Biochemist: Which surface does the binder cover? The target is an ATP-grasp domain-containing protein from Actinomycetes, possibly a single domain of it, and the binder is a 71-residue minibinder.

Target: MAKQYEIRLTVVDTAMFAVRIDAGSVAAQQDWRRDYPSLRYSLVEVADDVRAAVTTLMAALDLRFAAIDFVVDHDERWTFLEVNPNGQWAWLEDATGAPIVSAIADALTREQR

Starting design: MNLNDPNSRLRLVRYDENGRPYALIPLRYADGSRRILRISRERVYIRDEDGRTEDLPPARAEALADVFLPR

This is the structural model for those sequences.
């Protein structure tokens, strides 16, 4: 089979917040948007090889911020679905407590110096 | 884990008709526009919806190829 779960990775400069998203219904397993209330969210660690690849990708594209979606299979292999340089993140912080707003504020402060 | 190891956590690599490895990373922007980053040892570029391409600078292209592709 293919998908076990999905990951939404929010990247702010060097900070990375990986949220695992599990579908709670057959409809949501096909597409989250069909059953948002059934989704379950949890913070997960980013493996060193994924972190290195994402860091290199962000630098190569000259991006400080991005929302990156992955599909994770039953062997725990991550496949890029999509990189969104302007992706939304607030609902992830609401669901998990990940301090994304603080990371963004810190990044903006470094820019102003 | 080794990022150039075909057993790495990331599943990115495809092979062209000549058996050469490459990777595709879809880019989606808030305005709905889409681009594709194509990474190969021969060329690293971004292609827009009109088919126009923009090559990445050599240092950035090399960094991506070294991380994303097998040797």
């Amino acid at each position: 089979m293919a998908k076990q779960y999905e990951i939404r990775l929010t990247v702010v400069d060097t900070a990375m917040f990986a949220v695992r998203i599990d579908a709670g219904s057959v409809a949501a397993q096909q597409d989250w948007r069909r059953d948002y209330p059934s989704l379950r969210y949890s913070l997960v660690e980013v493996a060193d090889d994924v972190r290195a690849a994402v860091t290199t990708l962000m630098a190569a594209l000259d991006l400080r911020f991005a929302a990156i979606d992955f599909v994770v299979d039953h062997d725990e292999r991550w496949t890029f679905l999509e990189v969104n340089p302007n992706g939304q993140w607030a609902w992830l912080e609401d669901a998990t407590g990940a301090p994304i707003v603080s990371a963004i504020a810190d990044a903006l402060t470094r820019e102003q110096r | 884990m080794n990022l150039n190891d075909p057993n790495s956590r990331l599943r990115l690599v495809r092979y062209d008709e000549n058996g050469r490895p490459y990777a595709l990373i879809p880019l989606r922007y808030a305005d709905g526009s889409r681009r594709i980053l194509r990474i190969s040892r021969e060329r690293v570029y971004i292609r827009d919806e009109d088919g126009r391409t923009e090559d990445l600078p050599p240092a950035r292209a090399e960094a991506l190829a070294d991380v994303f592709l097998p040797r």

Structural biologist: It covers a target helix bearing Ala53, Leu57 and Ala60, and the neighbouring strand from Trp78 to Val83. Both offer hydrophobic side chains, with acidic residues nearby. All structures and outcomes here are predictions from modelled interfaces, not measurements.

Biochemist: The first trial is I25T, in the binder's second strand. What happens?

Structural biologist: It is predicted to be strongly deleterious. Ile25 lies against the target's Leu57 and Phe80, whereas threonine reaches only Phe80. A smaller, polar side chain probably suits this greasy patch poorly.

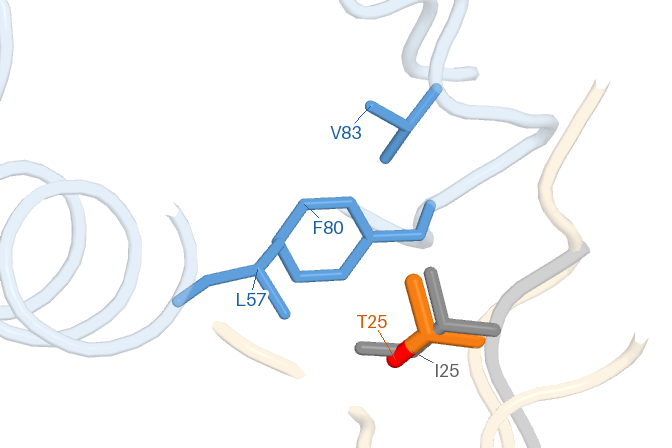
I25T beside target Leu57, Phe80 and Val83, with the old side chain gray, the new one orange and target residues blue. Here and below, any dashes link polar atoms that lie close in one sampled model; a bond that most other predictions lack is treated as absent in the text.

Biochemist: What about R11L, in the binder's N-terminal loop?

Structural biologist: That is predicted to be neutral. Leucine gives up the salt bridge to target Asp73, but keeps the backbone pairing with Trp78 and adds a backbone hydrogen bond to Thr79. The charge appears dispensable.

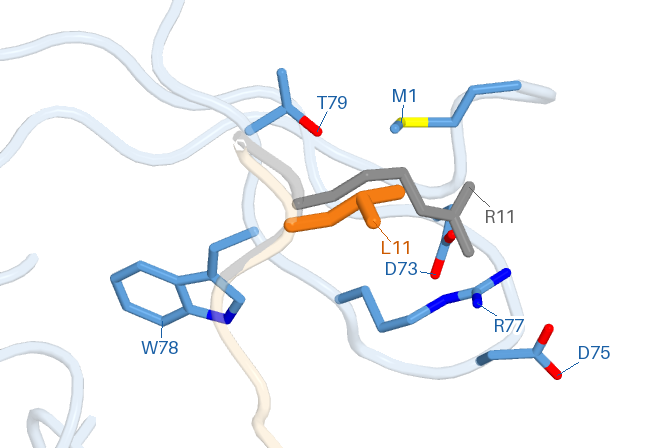
R11L with target Asp73, Arg77, Trp78 and Thr79.

Biochemist: And L10M, L27I and R60H together, spanning loop, strand and helix?

Structural biologist: They score level with the start. Met10 trades the target's Val50 and Trp78 for Phe80, Ile27 trades Val83 for Leu61 and Pro85, and His60 touches Ala60 without arginine's hydrogen bond. Gains and losses may cancel.

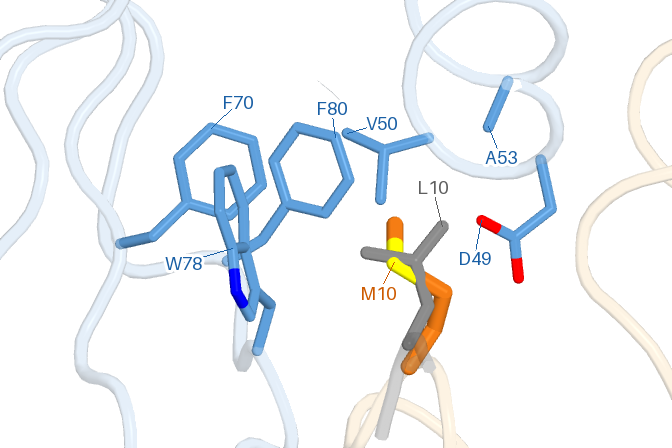
L10M with target Val50, Trp78 and Phe80.

Biochemist: How does R34H fare, in the third strand?

Structural biologist: The prediction hardly moves. Arg34 forms a salt bridge with target Glu82, while histidine makes no lasting contact, so that bridge seems to contribute little.

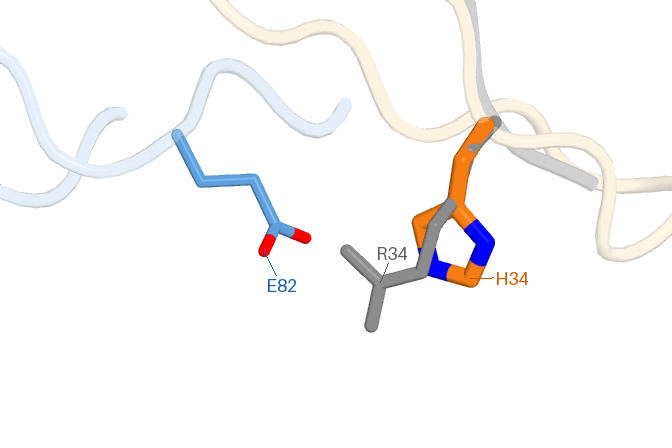
R34H near target Glu82.

Biochemist: What does R28L do in the second strand?

Structural biologist: It too is neutral in silico. Leucine loses Arg28's salt bridge to target Glu82, but rests against Glu82 and Asn84 and preserves the backbone pairing with Val83.

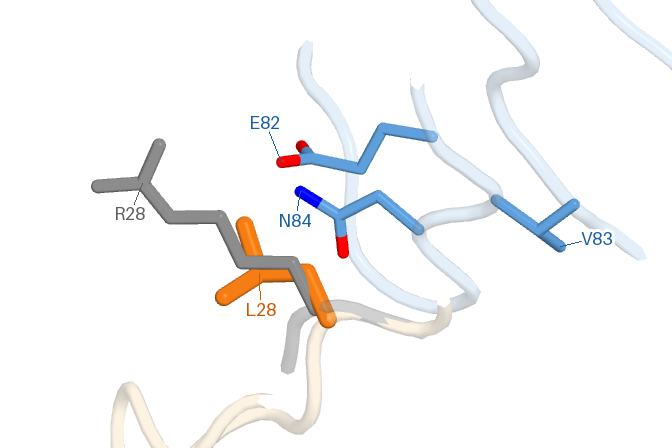
R28L with target Glu82, Val83 and Asn84.

Biochemist: And a polar residue there, R28N?

Structural biologist: The modelled interface holds steady. Asparagine hydrogen-bonds to target Glu82, and the Val83 pairing persists. The backbone may matter more here than the charge. The starting sequence remains the working design.

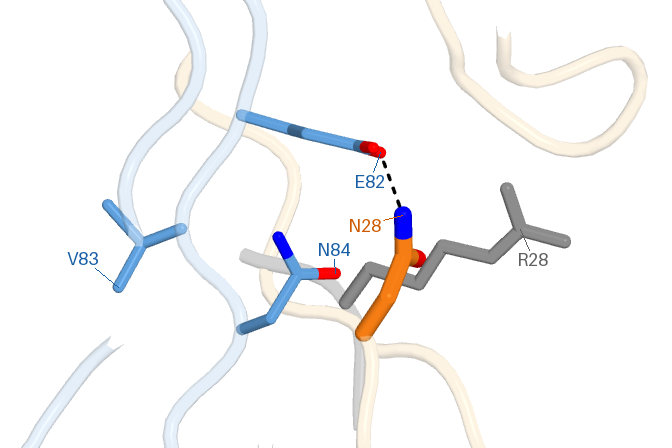
R28N with target Glu82, Val83 and Asn84.

Biochemist: Next come M1Q and L12F in the N-terminal loop, with R60K in the helix.

Structural biologist: This combination outperforms the start in silico and becomes the working design. Gln1 lets go of target Asp49, and Phe12 meets Phe80 as leucine did. Lys60 exchanges a hydrogen bond to Ala60's backbone for a salt bridge with Asp62. That pairing could help, but the trial isolates no single mutation.

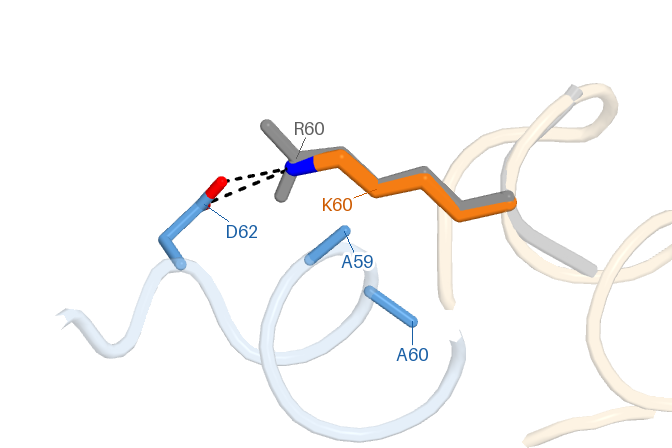
R60K with target Ala59, Ala60 and Asp62.

Biochemist: What if F12L restores the leucine?

Structural biologist: The result is predicted to be neutral. Either side chain contacts target Phe80, suggesting that the aromatic ring is not essential to the preceding gain. Phe12 stays.

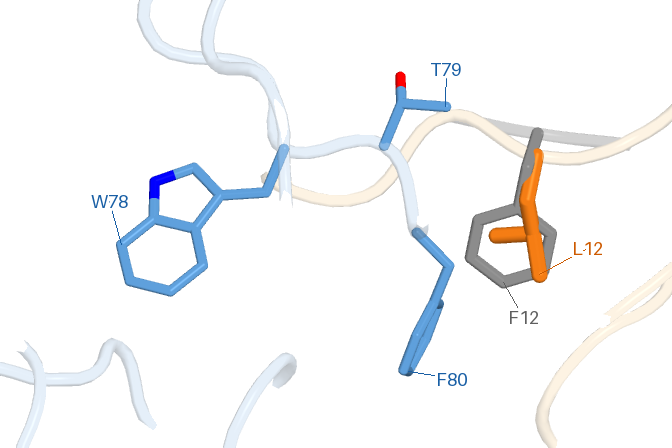
F12L with target Trp78, Thr79 and Phe80.

Biochemist: How about R9F, L27R and F68M, in loop, strand and helix?

Structural biologist: They come out far behind in the prediction, and the binder adopts a different pose. Phe9 meets target Val71 and Leu81, abandoning arginine's links to Asp49, Glu76 and Trp78. Arg27 moves from Val83 to Leu61 and Leu63, and Met68 loses Ala53. With everything shifted, blame cannot be assigned.

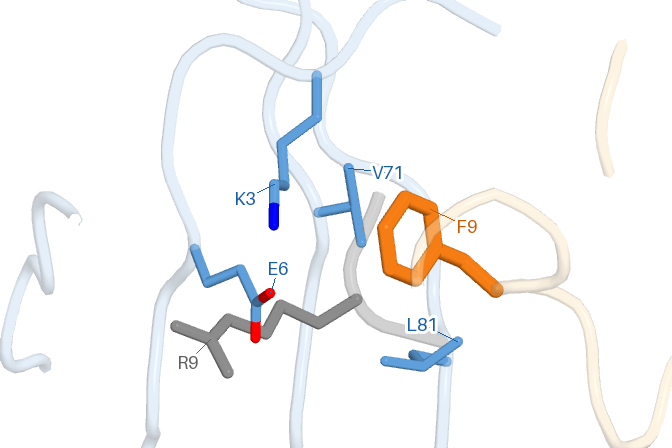
R9F with target Val71 and Leu81, the old binder laid onto the new pose.

Biochemist: Does F12R change anything?

Structural biologist: It scores alongside the working design. Arginine leaves target Phe80 and only grazes Thr79, so hydrophobic contact from this position looks optional.

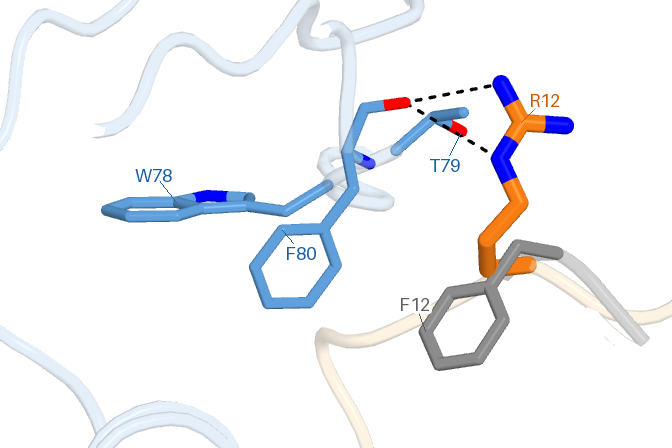
F12R with target Trp78, Thr79 and Phe80.

Biochemist: Back in the second strand, what does R28W give?

Structural biologist: The modelled interface deteriorates sharply. Tryptophan still touches target Glu82 and pairs with Val83, so the contacts do not explain the drop. Since leucine and asparagine are tolerated, the bulky ring may be hard to accommodate.

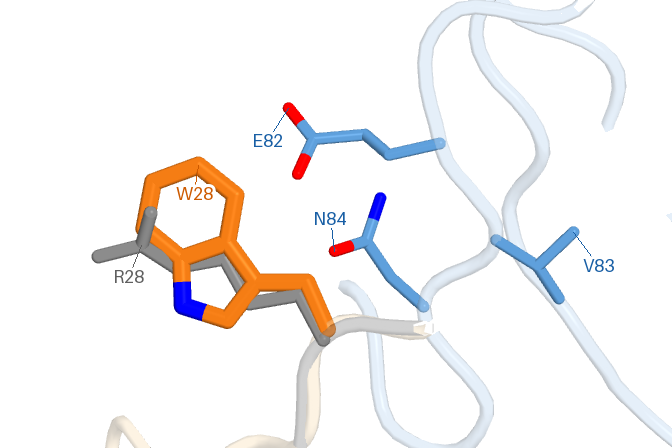
R28W with target Glu82, Val83 and Asn84.

Biochemist: And the conservative loop mutation R9K?

Structural biologist: It is neutral in the prediction. Lysine loses arginine's salt bridge and hydrogen bond to target Glu76, but retains backbone hydrogen bonds with Asp49 and Trp78, which may be enough to hold the loop.

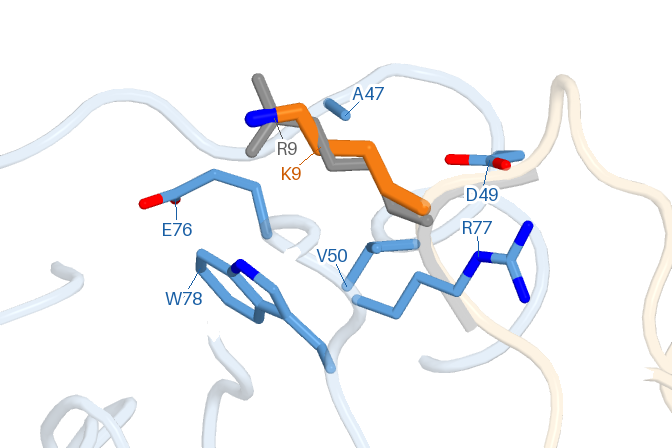
R9K with target Ala47, Asp49, Glu76 and Trp78.

Biochemist: Now take L10F and R11Y in that loop, plus L64M in the helix.

Structural biologist: The set underperforms in silico. Phe10 adds a contact with target Ala53, and Met64 keeps leucine's partners. Tyr11 loses the Asp73 salt bridge and the backbone bonds to Trp78 and Thr79. Leu11 has those bonds and is tolerated, so their loss is a plausible cause, though not an isolated one.

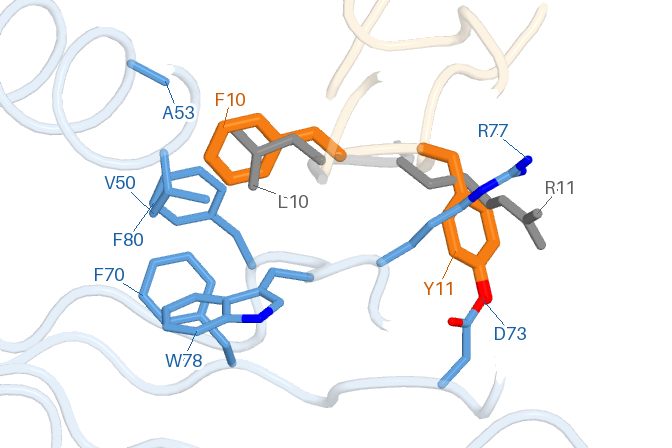
L10F and R11Y with target Ala53, Asp73, Arg77, Trp78 and Phe80.

Biochemist: What of S8Y and L56F in loops, with Y22R in the second strand?

Structural biologist: They score far below the working design. Tyr8 forfeits serine's hydrogen bond to target Asp49, and binder Arg9 loses its bridge to Glu76. Phe56 gains contact with the target's Ala60 and Leu61, while binder position 22 has no stable contact before or after. A disturbed N-terminal loop is one possible explanation.

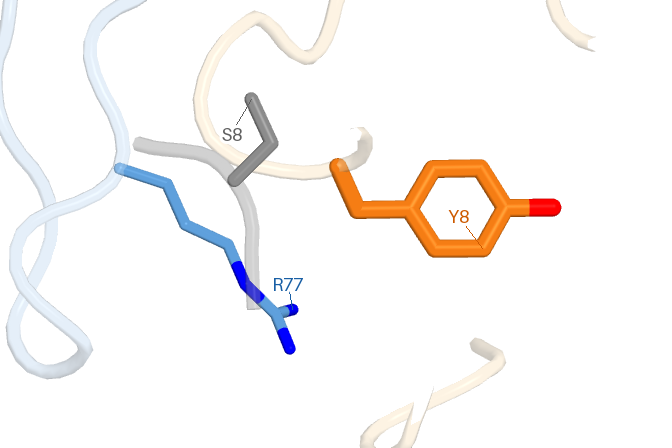
S8Y near target Arg77, the old binder laid onto the new pose.

Biochemist: And R11F with L27A and I46V, the latter two in strands?

Structural biologist: These are predicted to be strongly deleterious, and the binder's placement is too uncertain to read new contacts. In the working design, Arg11 bonds to the target's strand, Leu27 covers Val83 and Ile46 brushes Leu61. Altering these supports together may be too much.

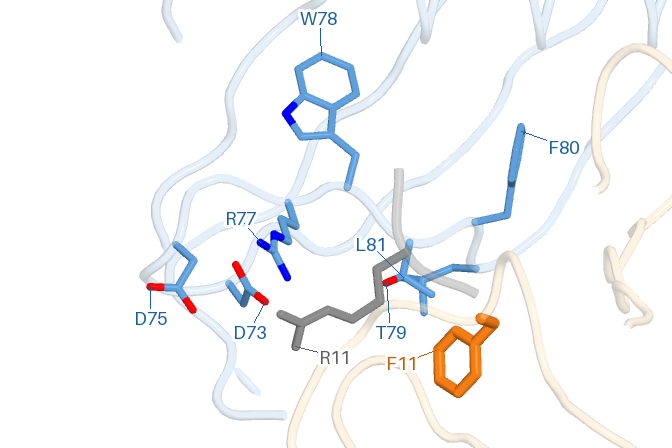
R11F with target Asp73, Arg77, Trp78 and Thr79, the variant laid onto the earlier design's pose.

Biochemist: What does reversing a helix charge with K60E do?

Structural biologist: It comes out behind in the prediction. Glutamate still touches target Ala60 but cannot form lysine's salt bridge to Asp62. Placing a negative charge near that aspartate probably adds repulsion.

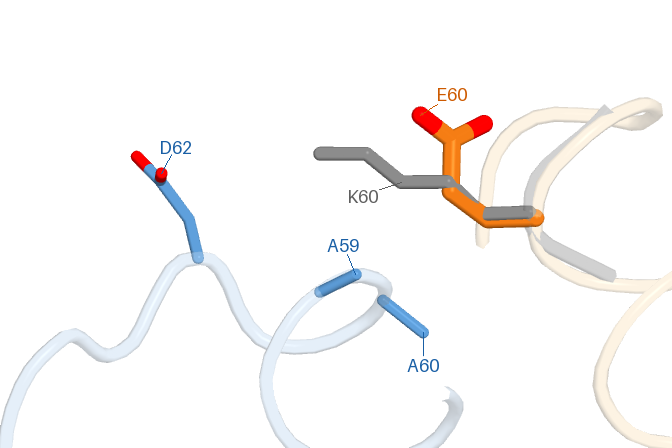
K60E with target Ala59, Ala60 and Asp62.

Biochemist: How do F12Y, L37M and K60H fare together?

Structural biologist: They underperform badly in silico. Tyr12 loses target Phe80 and His60 loses the Asp62 bridge, although Met37, in the third strand, sits more firmly against Leu57 and Leu61. Both His60 and loss of that Phe80 contact appear in neutral trials, so neither readily explains so large a drop.

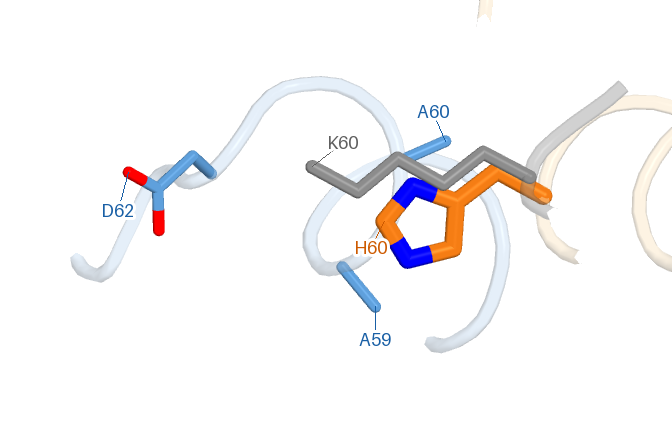
K60H with target Ala59, Ala60 and Asp62.

Biochemist: And F12Q alone?

Structural biologist: The modelled interface improves, and this becomes the working design. Glutamine keeps contact with target Phe80 and adds a hydrogen bond to its backbone, while binder Arg11 gains a salt bridge to Asp75. Phenylalanine, leucine and arginine make no such hydrogen bond, so satisfying the exposed strand edge probably helps.

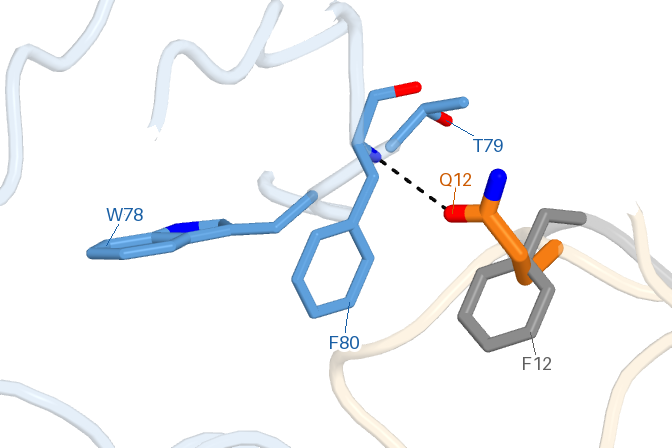
F12Q with target Trp78, Thr79 and Phe80.

Biochemist: What about Y29F, in the second strand?

Structural biologist: It is predicted to be neutral, so Tyr29 stays. Tyrosine leans on target Pro85, whereas phenylalanine merely skims Asn86. Neither the hydroxyl nor the proline contact seems critical.

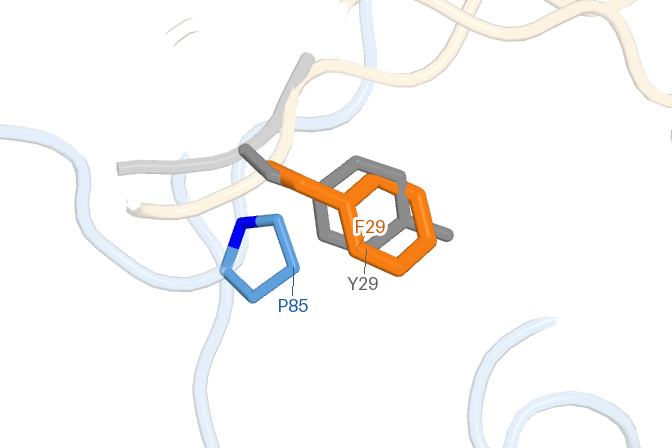
Y29F near target Pro85.

Biochemist: Which design is best overall?

Structural biologist: The one carrying M1Q, L12Q and R60K relative to the start. It scores far above the starting design, with a confidently predicted interface.

Final design: QNLNDPNSRLRQVRYDENGRPYALIPLRYADGSRRILRISRERVYIRDEDGRTEDLPPAKAEALADVFLPR

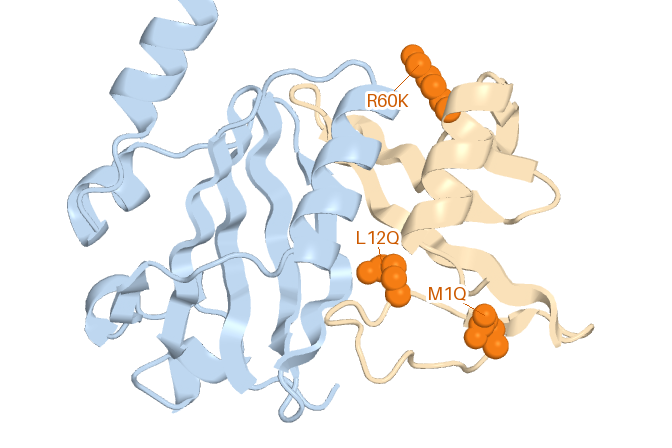
The final complex, with the target pale blue, the binder pale orange and side chains that differ from the start as orange spheres.

Biochemist: So what does this target want from a binder?

Structural biologist: The predictions favor backbone pairing along its strand: binder positions 9 and 11 with Trp78, and 26 and 28 with Val83. They favor hydrophobic cover for its helix and Phe80, supplied by binder Leu10, Ile25, Leu64, Val67 and Phe68, though only Ile25 among these is tested alone. Glutamine suits position 12, where it reaches the target's backbone, and lysine suits position 60, near target Asp62. The arginine salt bridges from binder positions 9, 11, 28 and 34 each appear replaceable.

The predictions disfavor threonine at binder position 25, tryptophan at 28 and glutamate at 60. Aromatic residues at 8 through 11 also warrant caution, although they appear only in combinations, so their individual cost is unknown.